Sequence changes in an antibody Fv designed against the CapF C-terminal domain

The target was a bacterial protein annotated as containing the C-terminal domain of CapF, a capsular polysaccharide assembling protein. The site comprised two strands and the loop joining them, together with the nearby N-terminus and neighbouring loops. All structures and outcomes described here were computed, not measured.

Target sequence: MSEKIIIEELPVTDLFLRRKRLIQERGVLALIEDGFSMRHLGYFSLKKGPDFFRGGHFHEKKIERFYIISGRLRVEFVDLETATRGEVEVREGMCVAIHPNCAHRFSAEEDGQVIEYYDSDYDPDDDKRYDFPR

Starting design: VH: EVQLQESGPSLVKPSQTLSLTCSVTGVSITDEQLNWIRKFPGNKFEYMGYIQSNGVYYYNPSLKSRISFTRDTSKNQFYLKLNSVTTEDTATYYCAIDKKQIWGAGTTVTVSS VL: DVVMTQSPVSLPVSLGDQASISCRSSQSPLNKKAGTTLHWFLQKPGQSPKLLIYKVSNRASGVPDRFSGSGSGTDFTFKISRVEAEDLGVYFCFQRSLTSDTFGGGTKLEIK

Predicted complex (target, then binder):
Amino acid sequence: MSEKIIIEELPVTDLFLRRKRLIQERGVLALIEDGFSMRHLGYFSLKKGPDFFRGGHFHEKKIERFYIISGRLRVEFVDLETATRGEVEVREGMCVAIHPNCAHRFSAEEDGQVIEYYDSDYDPDDDKRYDFPR
Amino acid sequence: EVQLQESGPSLVKPSQTLSLTCSVTGVSITDEQLNWIRKFPGNKFEYMGYIQSNGVYYYNPSLKSRISFTRDTSKNQFYLKLNSVTTEDTATYYCAIDKKQIWGAGTTVTVSS
Amino acid sequence: DVVMTQSPVSLPVSLGDQASISCRSSQSPLNKKAGTTLHWFLQKPGQSPKLLIYKVSNRASGVPDRFSGSGSGTDFTFKISRVEAEDLGVYFCFQRSLTSDTFGGGTKLEIK
């Protein structure tokens, strides 16, 4: 079993939790991280389409983290350490962590918005191309 | 002792959906990678794919448009659905778990008018 | 996909003979981290397949030492040093690589 992709659905609750979602008539509040040493923060959107992807790469050092603001996305992956191939669906309210030596690529089943973050400075040498089959 | 048992229809008509159940005893499927494999007439095996407890799955690209796997941990079962079958889908279908490489005995499905 | 070519298709033997079965892959299933995921299974009539050898040369738990596996690159061999009646059935290899999971065509081990 691959342990390179860790998925957590943030609890929807009125309880005082450091990481949670509130879904209210006025909208959603998401407390995504608390106390995380965030050195890189990014955002991307991804439209549904047969050729629309984000990623196609892997990292040797960093754990890349994502929060799904909206939509329903598919993450294709290859664990380069076990040769395990797979896919997983991620949707609104989920946090995703992708560990090193796991090639990955996002596509959308429903148009999505995603926050991307990690706890190290950007390192252009820690971004390796991986060509997924079409 | 861990045991897997496939069940479902033995005859399915072309264009219909094939639905199979794998019932597992002796181990919880919660922590297992759950696989489907089929054997065609003539002893040719095809790996169909897997599903894991965390929602991760893999489908063989040759089947990807027609296949889905699901599971029910409360019943300790997992399921295969194969849409739009043809006579080429006639096979013995096996479920398996990766841990210790344990397979079920298989269930034979014939696709015929 | 990695194509596994298994030979012979049928292997008639007398009890006590040595048996040798070959699998050849169209490209190496070697992975830098996981090694070579090439397995050998036996399916006896009316039974589920059973794992005999994993990762080329490792015997599964409870498998007698008369069974062995070897090979590297694209060429892999499974051997039985002294065939017993309980060994009859269909043997097949399986590989997992970064690109595909595929089986060999099978070898029926049967009495002359």

Residues were numbered sequentially along each chain, not by an antibody numbering scheme. Those marked heavy or light belonged to the Fv. The starting design served as the first running best.

1. Heavy Ser53→Asn/Tyr57→Leu likely weakened engagement with the target sharply. In CDR-H2, heavy Ser53 had only grazed target Met1, whereas heavy Tyr57 had lain against target Glu87 and hydrogen-bonded to it through both backbone and side chain. The variant could not be placed reliably on the target. Leucine may have replaced the flat ring poorly, but the two changes could not be separated.

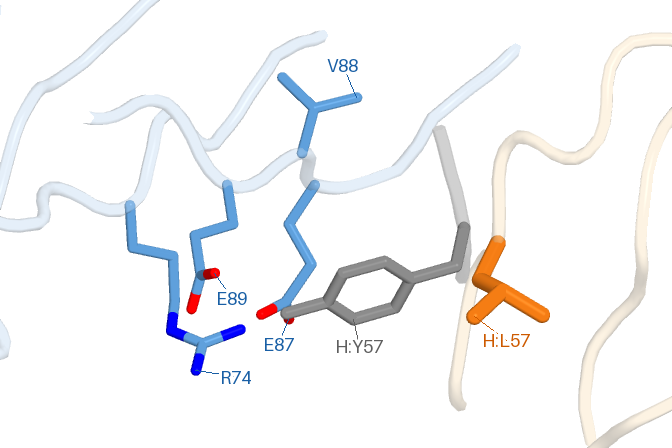
Heavy Tyr57→Leu near target Arg74, Glu87, Val88 and Glu89, with the old side chain in gray, the new one in orange and target residues in blue. In every panel, a dashed line is a polar contact in that particular model; the discussion ignores those that don't recur across predictions.

2. Heavy Tyr50→Asp/light Ser100→Gly was estimated to diminish binding greatly. Heavy Tyr50, in CDR-H2, had rested on target Thr84 and hydrogen-bonded to the backbone of target Arg85, a residue that light Ser100 in CDR-L3 only brushed. No dependable complex emerged. Aspartate lacks tyrosine's ring and reach, a plausible cause, although glycine may also have loosened the light-chain loop.

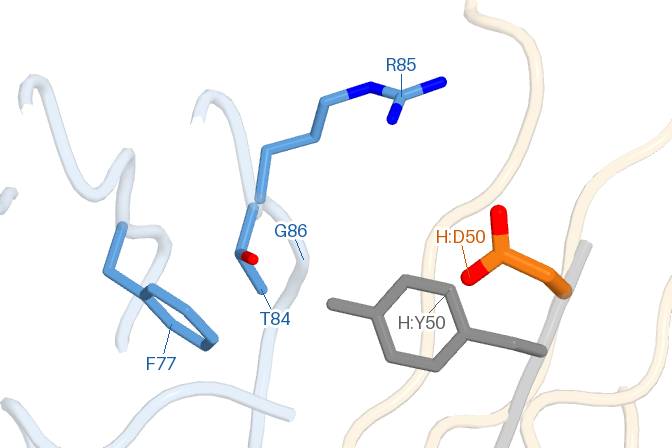
Heavy Tyr50→Asp near target Phe77, Thr84, Arg85 and Gly86.

3. With heavy Tyr50→His, the interface was predicted to bind far worse. The modelled placement became uncertain, and this time a single change was responsible. Histidine is aromatic and can hydrogen-bond, but it is shorter than tyrosine and presumably could not both cover target Thr84 and reach the target Arg85 backbone.

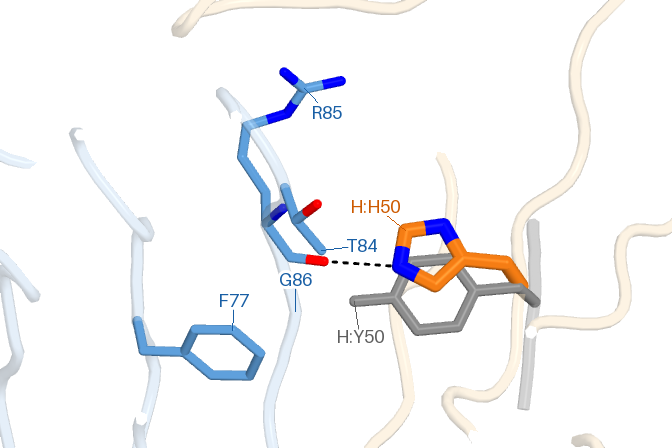
Heavy Tyr50→His beside target Phe77, Thr84, Arg85 and Gly86.

4. Heavy Tyr57→Phe/Asp98→Glu was likely an improvement. Heavy Phe57 gave up the side-chain hydrogen bond to target Glu87, but kept the backbone bond and packing there and added contact with target Arg74. The hydroxyl thus appeared dispensable, while the ring suited the aliphatic stretches of these long charged side chains. Heavy residue 98, in CDR-H3, made no lasting target contact in either form, though an indirect contribution remained possible. This variant became the running best.

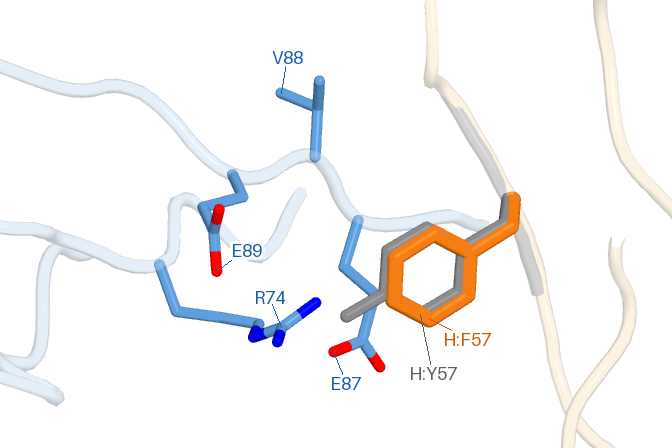
Heavy Tyr57→Phe near target Arg74, Glu87, Val88 and Glu89.

5. With heavy Asp31→Ser, engagement with the target likely remained steady. The aspartate, in CDR-H1, had made only glancing contact with target Met1, and serine made no consistent contact, so there was apparently little to lose. The change was not kept.

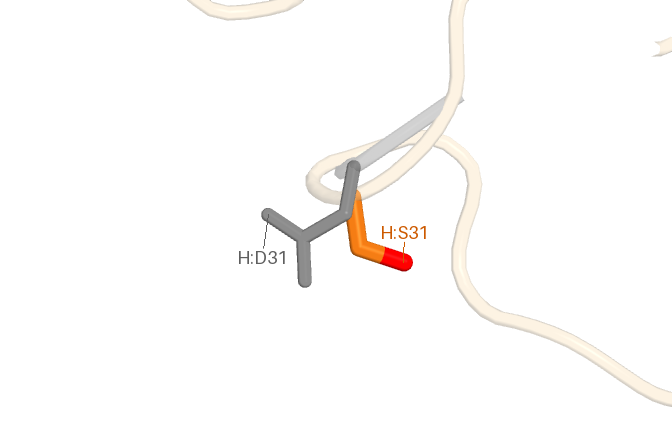
Heavy Asp31→Ser, with no target residue close enough to be drawn.

6. Heavy Ser53→Met was estimated to leave binding essentially unchanged. Like serine, methionine merely skimmed target Met1, so the longer, more hydrophobic side chain seemed to find no additional surface to bury. The running best retained serine.

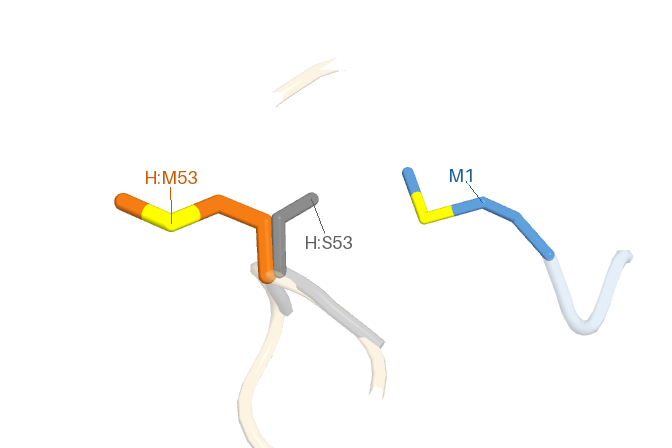
Heavy Ser53→Met beside target Met1.

7. With heavy Lys100→Arg/light Thr37→Gln, the interface was predicted to bind better. Light Thr37, in CDR-L1, had not engaged the target, whereas the longer glutamine hydrogen-bonded to the backbone of target Thr82 in the loop between the strands. Heavy residue 100, in CDR-H3, had no stable target contact before or after. The new bond offered the more visible explanation, but neither change was tested alone. Both were carried forward.

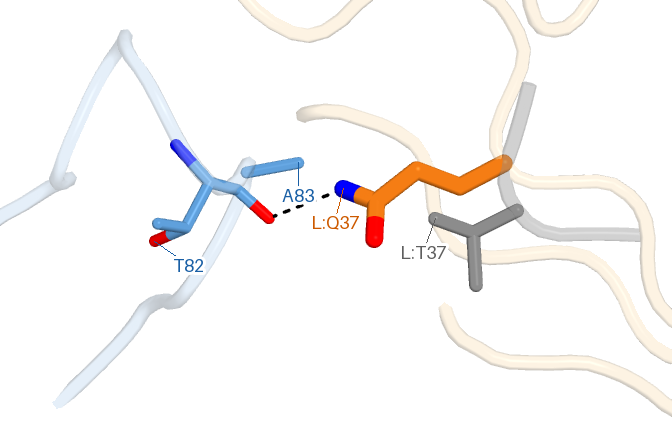
Light Thr37→Gln near target Thr82 and Ala83.

8. Light Asn31→Gln was likely a gain. The asparagine, in CDR-L1, had hydrogen-bonded to the backbone of target Leu80, and glutamine made no persistent contact. Instead, light Ala34 formed a backbone-to-backbone bond with target Leu80 and packed against target Ala83, while light Lys33 gained a salt bridge to target Glu60. Releasing the asparagine's bond may have let the loop settle more favourably, even though the bond from light Gln37 to target Thr82 disappeared. This variant became the running best.

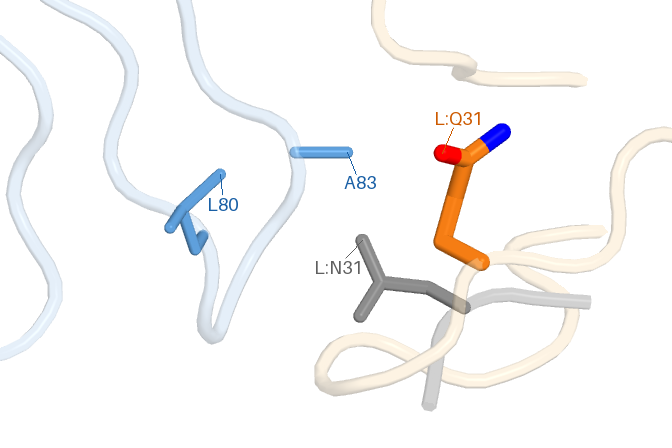
Light Asn31→Gln near target Leu80 and Ala83.

9. Light Pro29→Leu/Ser97→Thr likely strengthened engagement with the target. Light residue 29, in CDR-L1, made no sustained contact in either form, and light Thr97 in CDR-L3 preserved serine's backbone hydrogen bond to target Arg85. The differences arose elsewhere. Light Leu98 added its own backbone bond to target Arg85, light Gln37 regained target Thr82, and heavy Lys64 no longer lay close to the similarly charged target Arg74. Removing a proline or adding a branched side chain could each have adjusted the loops. Both changes were kept.

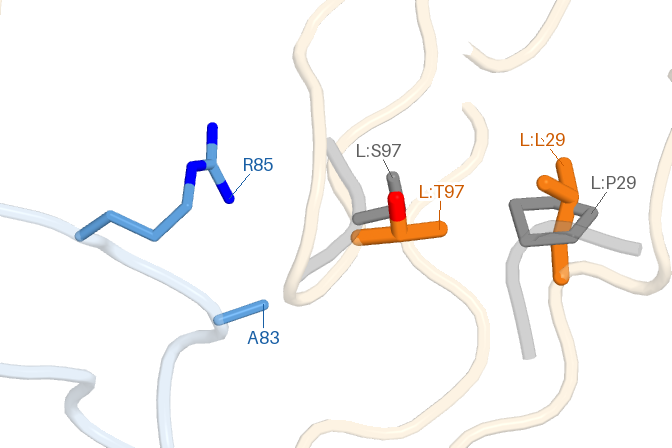
Light Ser97→Thr and Pro29→Leu, with target Ala83 and Arg85.

10. Heavy Asp31→Val/Tyr58→Gln was estimated to reduce binding. In the running best, heavy Asp31 now packed against target Met1 and shared a backbone hydrogen bond with it, whereas valine made only marginal contact. In CDR-H2, heavy Tyr58 had covered target Arg85 and Gly86, but glutamine reached only the arginine. Light Gln37 also lost its bond to target Thr82. Either change could have contributed, and neither was kept.

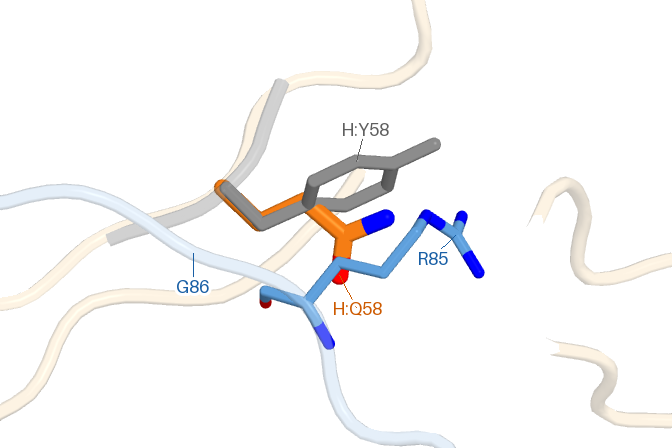
Heavy Tyr58→Gln near target Arg85 and Gly86.

11. With heavy Tyr58→Gln alone, the interface was predicted to bind worse. Contact with target Gly86 and the light Gln37 bond were again lost, so this change sufficed without the valine. Glycine leaves a strand's backbone exposed, and a broad ring probably covered it better than a flexible amide could. Tyrosine was retained.

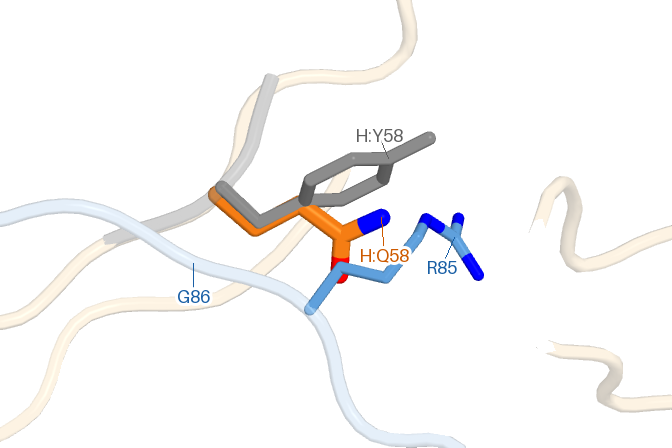
Heavy Tyr58→Gln beside target Arg85 and Gly86.

12. Heavy Tyr50→Trp/light Ala34→Tyr was likely a major setback. Heavy Tyr50 had packed against target Arg85 and bonded to its backbone. Light Ala34 had sat against target Glu81, Thr82 and Ala83 while bonding to the target Leu80 backbone. The variant yielded no trustworthy arrangement. Tryptophan could not reproduce the tyrosine hydroxyl, and a large ring may have crowded the alanine's snug position, but their shares were unresolved. The running best stood.

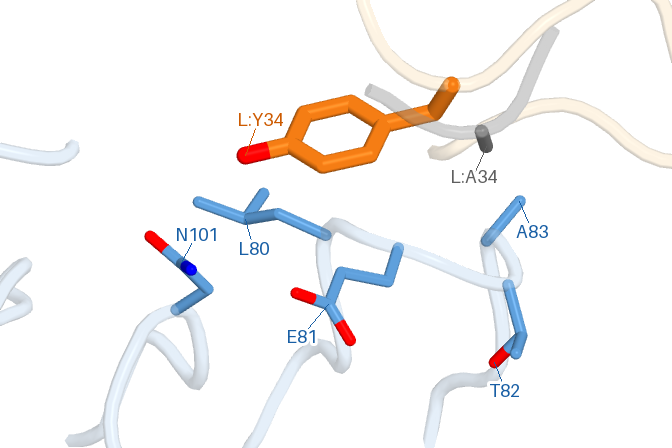
Light Ala34→Tyr near target Leu80, Glu81, Thr82, Ala83 and Asn101.

13. With heavy Gln52→Glu/light Thr97→Ser, engagement with the target likely held about level. In CDR-H2, heavy Glu52 kept glutamine's packing and hydrogen bond at target Ser2 but lost target Met1. Light Ser97 still bonded to the target Arg85 backbone. Heavy Lys64 gained a salt bridge to target Glu87 but again approached target Arg74, while light Gln37 lost target Thr82 and light Leu98 lost target Val78. These shifts may have offset one another or mattered little. Neither change was adopted.

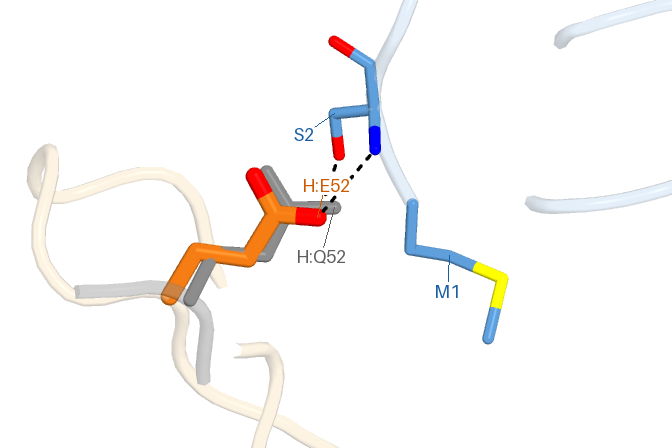
Heavy Gln52→Glu near target Met1 and Ser2.

14. Heavy Tyr50→Met/light Asp101→Leu was estimated to weaken binding severely. Both original residues had held target Arg85, the tyrosine by packing and a hydrogen bond to its backbone, and the CDR-L3 aspartate by a salt bridge. No credible placement was obtained. The two nonpolar replacements could supply neither polar interaction, which probably explained the result, although the aspartate's role was not isolated. Both were discarded.

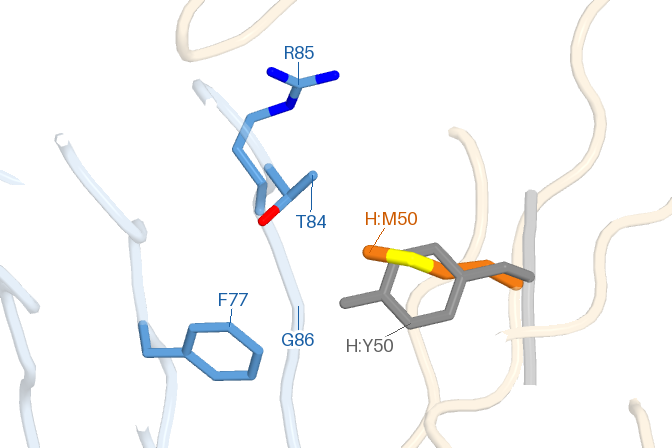
Heavy Tyr50→Met, laid onto the earlier design's pose, with target Phe77, Thr84, Arg85 and Gly86.

The best design overall was variant 9, carrying heavy Tyr57→Phe/Asp98→Glu/Lys100→Arg and light Pro29→Leu/Asn31→Gln/Thr37→Gln/Ser97→Thr. It was predicted to bind far better than the starting design, with a confidently modelled interface.

Final design: VH: EVQLQESGPSLVKPSQTLSLTCSVTGVSITDEQLNWIRKFPGNKFEYMGYIQSNGVFYYNPSLKSRISFTRDTSKNQFYLKLNSVTTEDTATYYCAIEKRQIWGAGTTVTVSS VL: DVVMTQSPVSLPVSLGDQASISCRSSQSLLQKKAGTQLHWFLQKPGQSPKLLIYKVSNRASGVPDRFSGSGSGTDFTFKISRVEAEDLGVYFCFQRTLTSDTFGGGTKLEIK

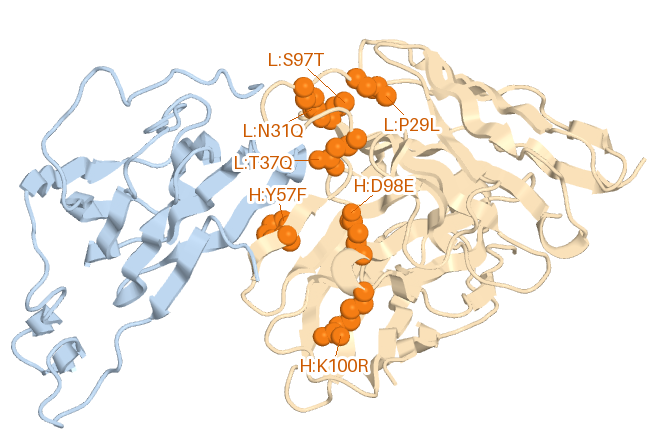
The final complex, with the target in pale blue, the Fv in pale orange and side chains that differ from the start as orange spheres.

Overall, the predictions favoured an interface centred on target Arg85, held by heavy Tyr50, the backbones of light residues 97 and 98, and an acidic side chain at light 101. Along the same strand, they favoured aromatic rings at heavy 57 and 58 against target Glu87 and Gly86. Hydrophobic heavy Val56 and light Leu98, neither of them varied, covered target Phe77 and Val88, and target Val78, Leu80 and Ala83, respectively. At the target's connecting loop, the favoured arrangement had glutamines at light 31 and 37, a small residue at light 34, and light Lys33 paired with target Glu60. Heavy positions facing the target's N-terminus appeared more tolerant. The predictions argued most strongly against replacing heavy Tyr50 and also disfavoured glutamine at heavy 58. On the weaker evidence of paired changes, they cautioned against leucine at heavy 57, bulk at light 34 and loss of the charge at light 101.